A nanobody against a bacterial nucleotidyltransferase domain

This site asks a binder to cover oily side chains that lie among charged ones. Methionine, proline, tryptophan and phenylalanine share a stretch of helix, loop and strand with arginines and glutamates, so burying the first group means accommodating the second. The target is a nucleotidyltransferase domain-containing protein from an Alphaproteobacteria bacterium.

Target sequence: MMVEPNRYEDQPFGLPPLTIDNIRRFLMGWPEIERIEIFGSRAMGNYRYNSDIDICVWGEAIDPDLFSRIRSGLQDLPIPYKIDVVQYETISHPPFKAHIDEHGVDFFKALKMGRGE

Starting nanobody: QVKLEESGGGLVQAGGSLRLSCAASERSVSDNIMAWFRQAPGAEREFVAVIGWNGEHAYYADSVKGRFTISRDNAKVTVYLQMNNLKREDTAVYFCAVKKRVGYVGRPEEYDYWGQGTQVTVSS

Predicted starting complex, target first:
């Protein structure tokens, strides 16, 4: 079975520019966010065209209510992708935390490499 | 080049109020994080307040919480700082700043554009 080719392989995380812009504009609404990384297949480069977007959020000022609002807002974006969101400070599973430490890619740093502002 | 232009500073008695404005020259900054910092003579530039691009989320230094309010008008590409119950320790040059990415809001090196500043002097 042939996997559909990714039309956006030259873009950050293999995602359409409009998807990237929707995520970026949303994140810029939350000054409590200290850091954002993409992890999982889109960070490692082994994604399929329809792979989920796995996002890790850092912020000591982000309590559970605020995190829930950030996660829901990201999941409600008008994009054709499922977004999975975790908060780094609340991860209790050491191998999962280590996975993010090893493979996570800073979202904004990658945008500079791929978009040039 | 993005230009940020602060206004609204001046001399005010303790307990008084001032409203600072900062207008950006480019609409491109309207979807960025905007902040106010201040610098007293001989001191380092210190964080005052920050607001997210859509105006719904703001964060304040402890020293100004409850007295200062940051707001923004994206149609005018302008950020405001309403300063109430001013104290002598609020005397400083106030700077607006823009960051193009998330990060630590209290670190001046995280900000990409800066205004030239407006003086606020609080007298007894």

All structures here are computed, and every change in binding is a model's estimate rather than a measurement. Residues are numbered sequentially along each chain, without an antibody numbering scheme. Each round makes a swap in the reference, the best design so far, and is compared with it.

1. What does I33M do in the nanobody's CDR1 loop? It gives a predicted gain in binding. The isoleucine rests against the target's M28, while methionine keeps that contact and also reaches the target's P31, which the binder's H57 stops touching. A flexible, unbranched chain probably fits this nonpolar patch more easily. The swap enters the reference.

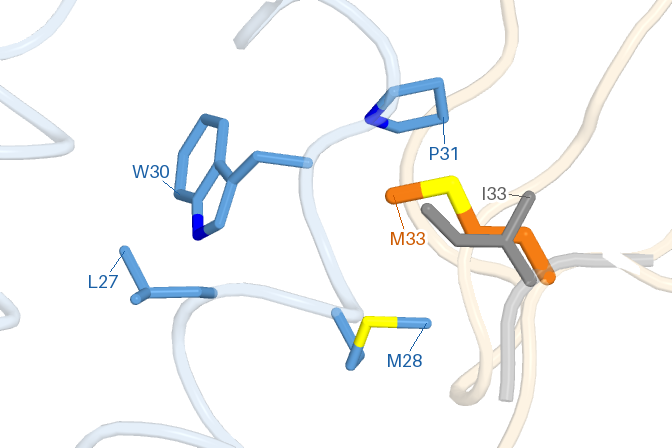
I33M is shown with target residues L27, M28, W30 and P31; in these close-ups the old side chain is gray, the new one orange and the target's residues blue. These views use one predicted model apiece and draw its polar contacts as dashes; some don't hold up in repeat predictions, and the text doesn't count them.

2. How does M33W fare at the same position? This variant is a far poorer predicted binder. Methionine lies against the target's M28 and P31, but with tryptophan the model cannot place the nanobody reliably, so there are no new contacts to interpret. The rigid double ring is plausibly too large for a space that accepts isoleucine and methionine. M33 stays.

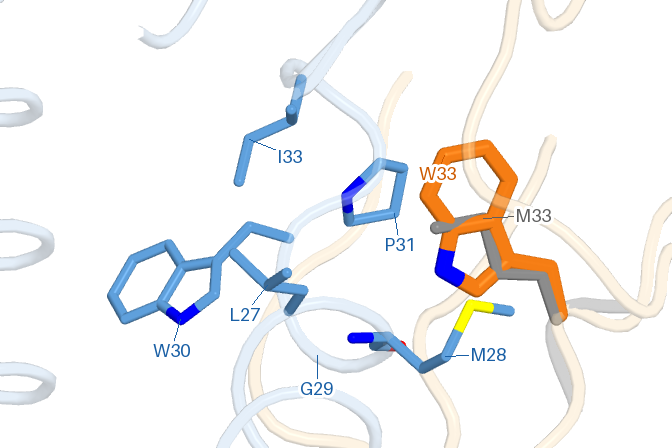
M33W is shown with target residues L27, M28, G29, W30, P31 and I33.

3. What follows from H57R in CDR2? Computed binding goes up sharply. Histidine touches the target's W30, and arginine retains that contact while reaching the target's E32 to form a salt bridge. Its long chain and flat, charged tip seem well suited to an aromatic ring beside an acid, even though the target's R69 brings another positive charge close. R57 is carried forward.

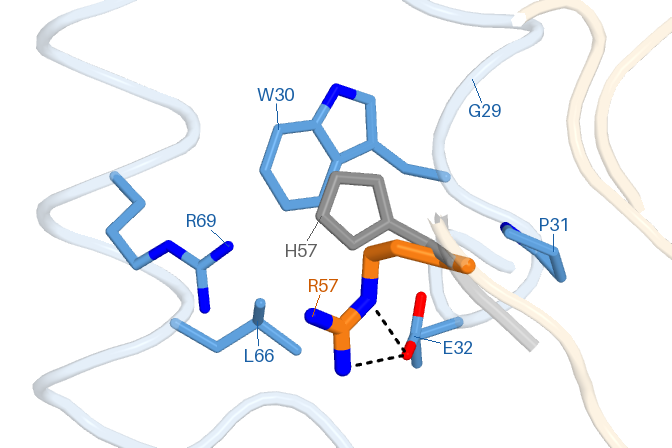
H57R is shown with target residues G29, W30, P31, E32, L66 and R69.

4. Does the charge reversal K100E in CDR3 matter? The variant is predicted to bind better. Lysine and glutamate both make a backbone hydrogen bond to the target's R24, so direct contacts do not explain the difference. An acid may simply be more favorable than a base near that arginine, although no salt bridge appears. The reference now carries I33M+H57R+K100E.

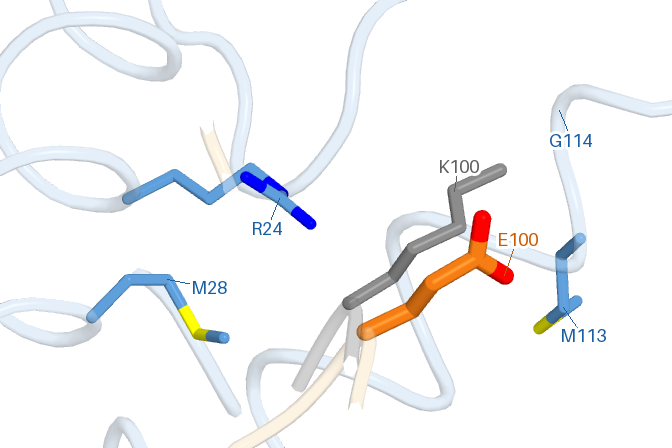
K100E is shown with target residues R24, M28, M113 and G114.

5. What happens with G103R, further along CDR3? The result is a large predicted loss. Glycine makes a backbone-to-backbone hydrogen bond with the target's I33, whereas arginine only grazes the target's I33, E34 and D106. Its neighbors shift too: the binder's Y104 gains a backbone bond to the target's E34, and V102 trades the target's R35 for M28. A side chain here probably pushes the loop out of its close fit. G103 is kept.

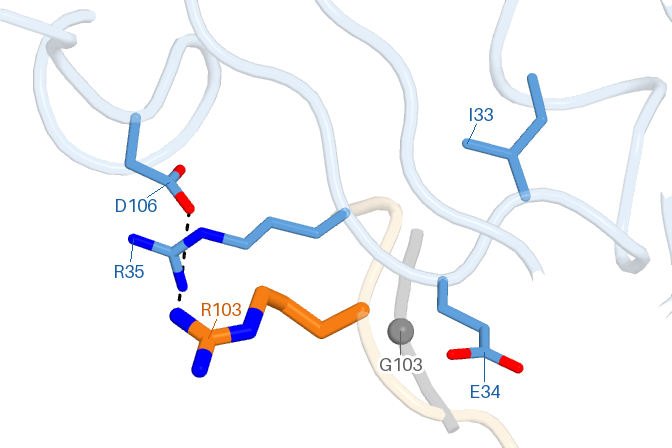
G103R is shown with target residues I33, E34, R35 and D106.

6. What is the effect of D31M in CDR1? Computed binding is essentially unchanged. In the reference, the aspartate has a backbone hydrogen bond to the target's R24 and a salt bridge with its R25. Methionine preserves only the hydrogen bond. The salt bridge therefore seems to contribute little, as is common for charge pairs exposed to water. With nothing gained, D31 remains.

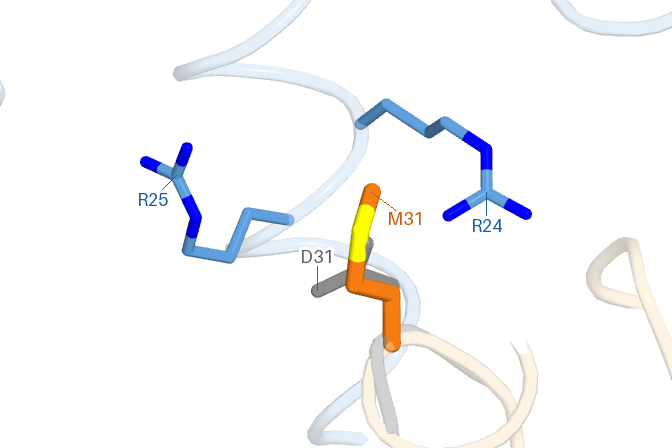
D31M is shown with target residues R24 and R25.

7. How does G52A compare in CDR2? It brings neither a clear predicted gain nor a loss. Glycine just brushes the target's M28, G29 and P31, while alanine's methyl group settles against G29 and P31. Elsewhere, the binder's Y104 loses contact with the target's E34. There appears to be room for a methyl group but no net benefit from it, and the reference stands.

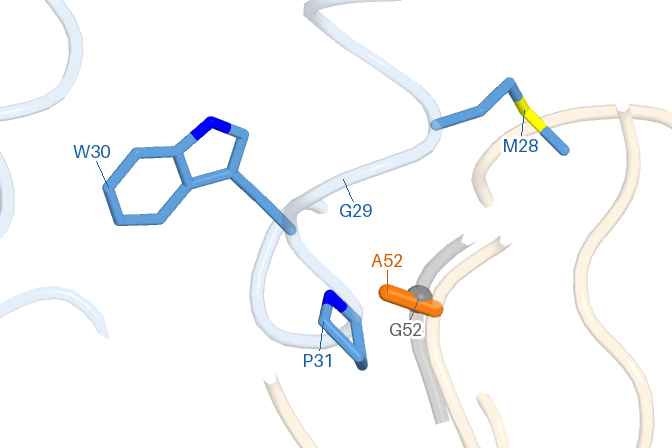
G52A is shown with target residues M28, G29, W30 and P31.

8. What comes of N54K in the same loop? Computed binding goes down. Asparagine sits at the fringe of the target's G29, and lysine finds no lasting partner. The binder's R57 picks up the target's P31, and D31 loses its salt bridge with the target's R25, though round 6 suggests that bridge matters little. The contacts leave the cause unclear; added positive charge or an altered loop shape could be responsible. N54 stays.

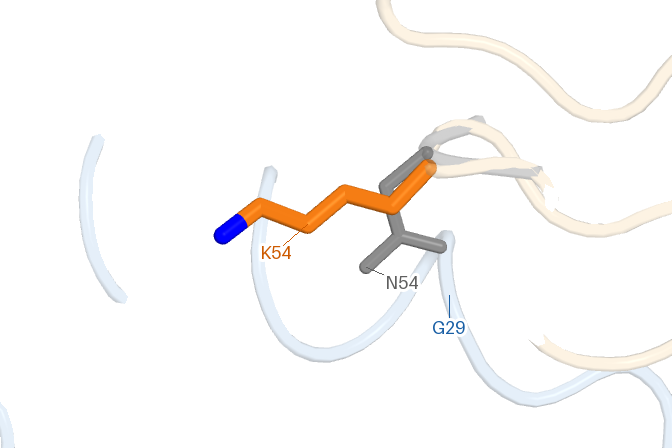
N54K is shown with target residue G29.

9. And I51R, also in CDR2? It is predicted to bind much worse. Isoleucine has only a glancing contact with the target's P31, and arginine has no consistent contact at all. The shifts at the binder's R57 and D31 repeat those of round 8 and hardly account for so large an effect. This position usually faces into a nanobody's own fold, so a charge here may disturb the support for CDR2. The swap is dropped.

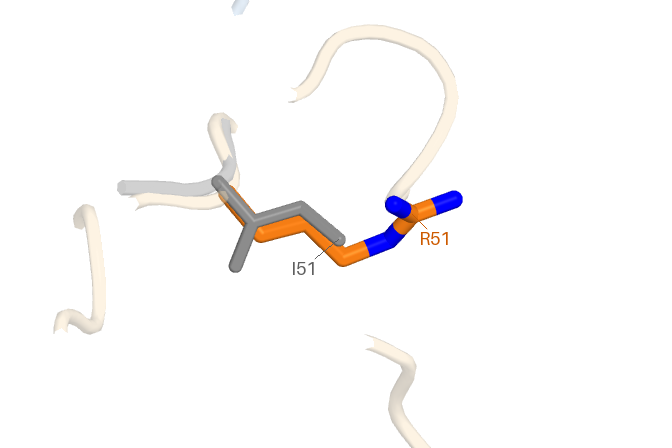
I51R is shown alone, with no target residue close enough to be drawn.

10. Where does V102I in CDR3 leave the design? Predicted binding holds about level. Valine nestles among the target's L27, I33, R35 and F108, and isoleucine keeps these while adding the target's M28, E34 and I36. Valine presumably fills this largely hydrophobic recess well enough already, so touching more residues need not improve the fit. The reference keeps V102.

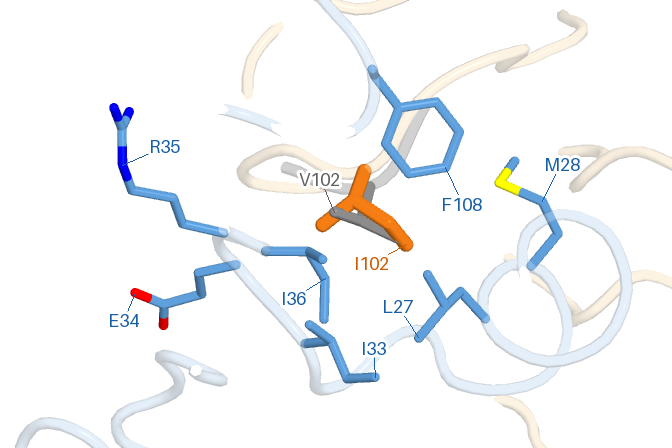
V102I is shown with target residues L27, M28, I33, E34, R35, I36 and F108.

11. What does G103I do? Computed binding falls steeply. Glycine's backbone bond to the target's I33 is lost, and isoleucine merely skims the target's I33 and E34. The binder's Y104 again gains a backbone bond to the target's E34, while V105 leaves the target's P31 and R57 moves onto it. Since charged and nonpolar replacements fare alike, the likely problem is bulk, or a backbone shape that favors glycine. G103 remains.

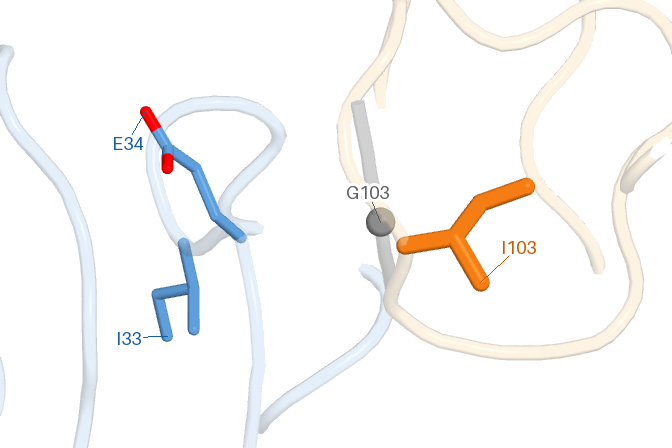
G103I is shown with target residues I33 and E34.

12. How does the design respond to V105A in CDR3? It is about as good a predicted binder as the reference. Valine leans on the target's P31, and alanine no longer holds that contact. The binder's R57 and Y59 now touch the proline, while Y104 lets go of the target's E34. Other side chains covering the proline may make up for the shorter one. V105 is retained.

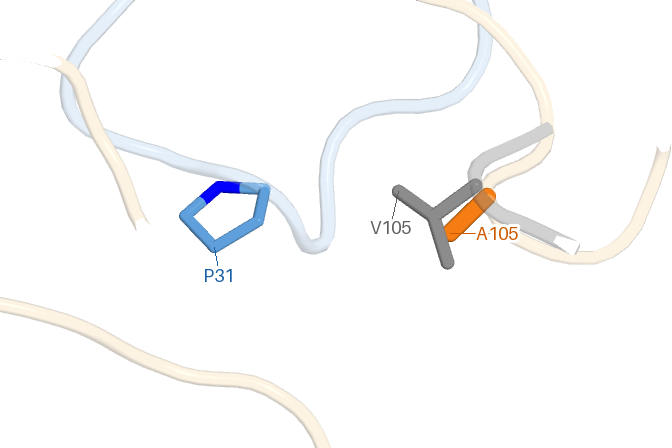
V105A is shown with target residue P31.

13. What about D31E, back in CDR1? Computed binding hardly moves. Aspartate's hydrogen bond to the target's R24 and salt bridge with R25 give way to faint contacts with the target's R24, R25 and M28. The binder's V102 also reaches the target's I36. Together with D31M, this suggests a tolerant position where neither polar link is essential. The reference is unchanged.

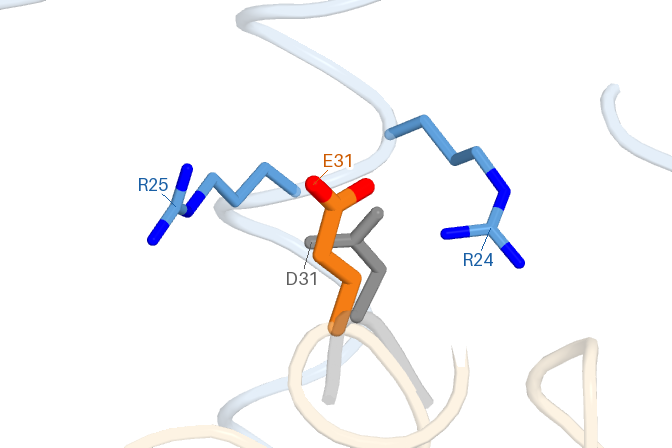
D31E is shown with target residues R24 and R25.

14. What results from R57K in CDR2? The predicted loss is large. Like arginine, lysine touches the target's W30, forms a salt bridge with E32 and lies near R69, and it adds a contact with the target's P31. The contacts alone do not explain the drop. Because both histidine and lysine fall well short, arginine's advantage may come from combining reach with a broad, planar group that can donate several hydrogen bonds. R57 stays.

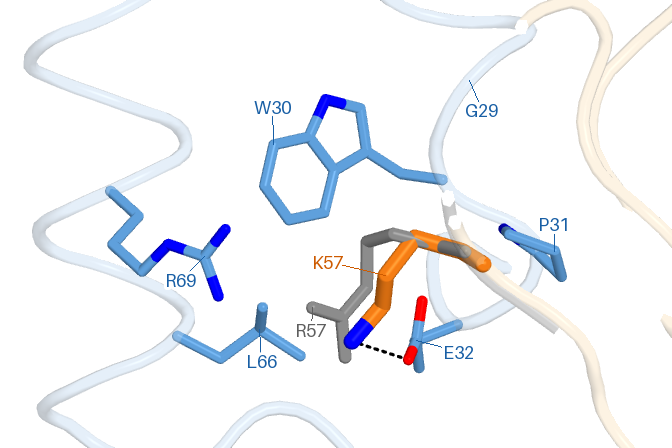
R57K is shown with target residues G29, W30, P31, E32, L66 and R69.

15. How does G52F turn out in CDR2? This design is predicted to bind far worse. Glycine lies lightly against the target's M28, G29 and P31, and with phenylalanine the model finds no dependable arrangement of the complex. Given that alanine is tolerated, the gap probably has space for a methyl group but not an aromatic ring. G52 is kept.

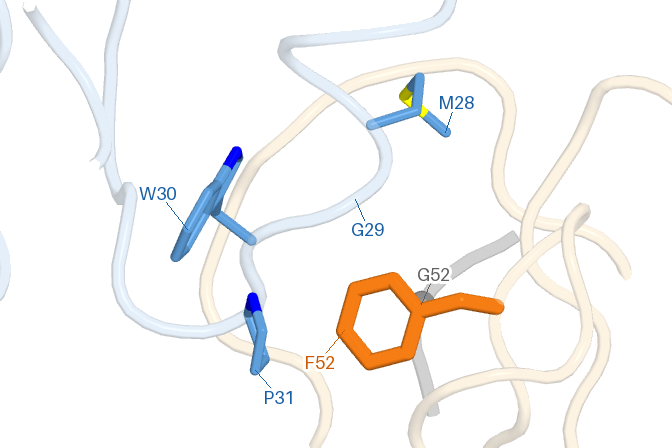
G52F is shown with target residues M28, G29, W30 and P31.

The best design overall is I33M+H57R+K100E. It is a far better predicted binder than the starting nanobody, and its interface is modelled with confidence.

Final sequence: QVKLEESGGGLVQAGGSLRLSCAASERSVSDNMMAWFRQAPGAEREFVAVIGWNGERAYYADSVKGRFTISRDNAKVTVYLQMNNLKREDTAVYFCAVKERVGYVGRPEEYDYWGQGTQVTVSS

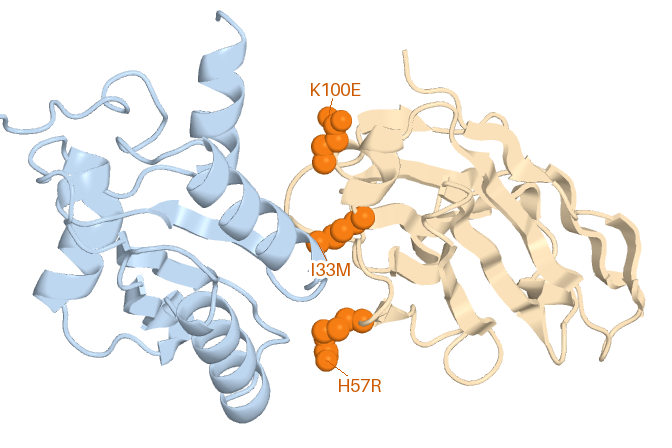
The whole final complex is shown with the target in pale blue, the binder in pale orange and the side chains that differ from the start as orange spheres.

For this target, the predictions favor a flexible, medium-sized hydrophobic side chain at binder position 33, with methionine spanning the target's M28 and P31. They favor arginine specifically at binder position 57, beside the target's W30 and E32, and glutamate over lysine at 100, near the target's R24. Binder position 102 takes valine or isoleucine in the recess by the target's L27, I33 and F108, and 103 does best as glycine, bonding to the backbone of the target's I33. The binder's W53 also anchors the modelled interface at the target's R25 and M28, though it is never varied. Binder positions 31 and 105 tolerate the changes tried. The predictions argue against large rings at binder positions 33 and 52, bulky side chains at 103, arginine at 51, and lysine at 54 or 57.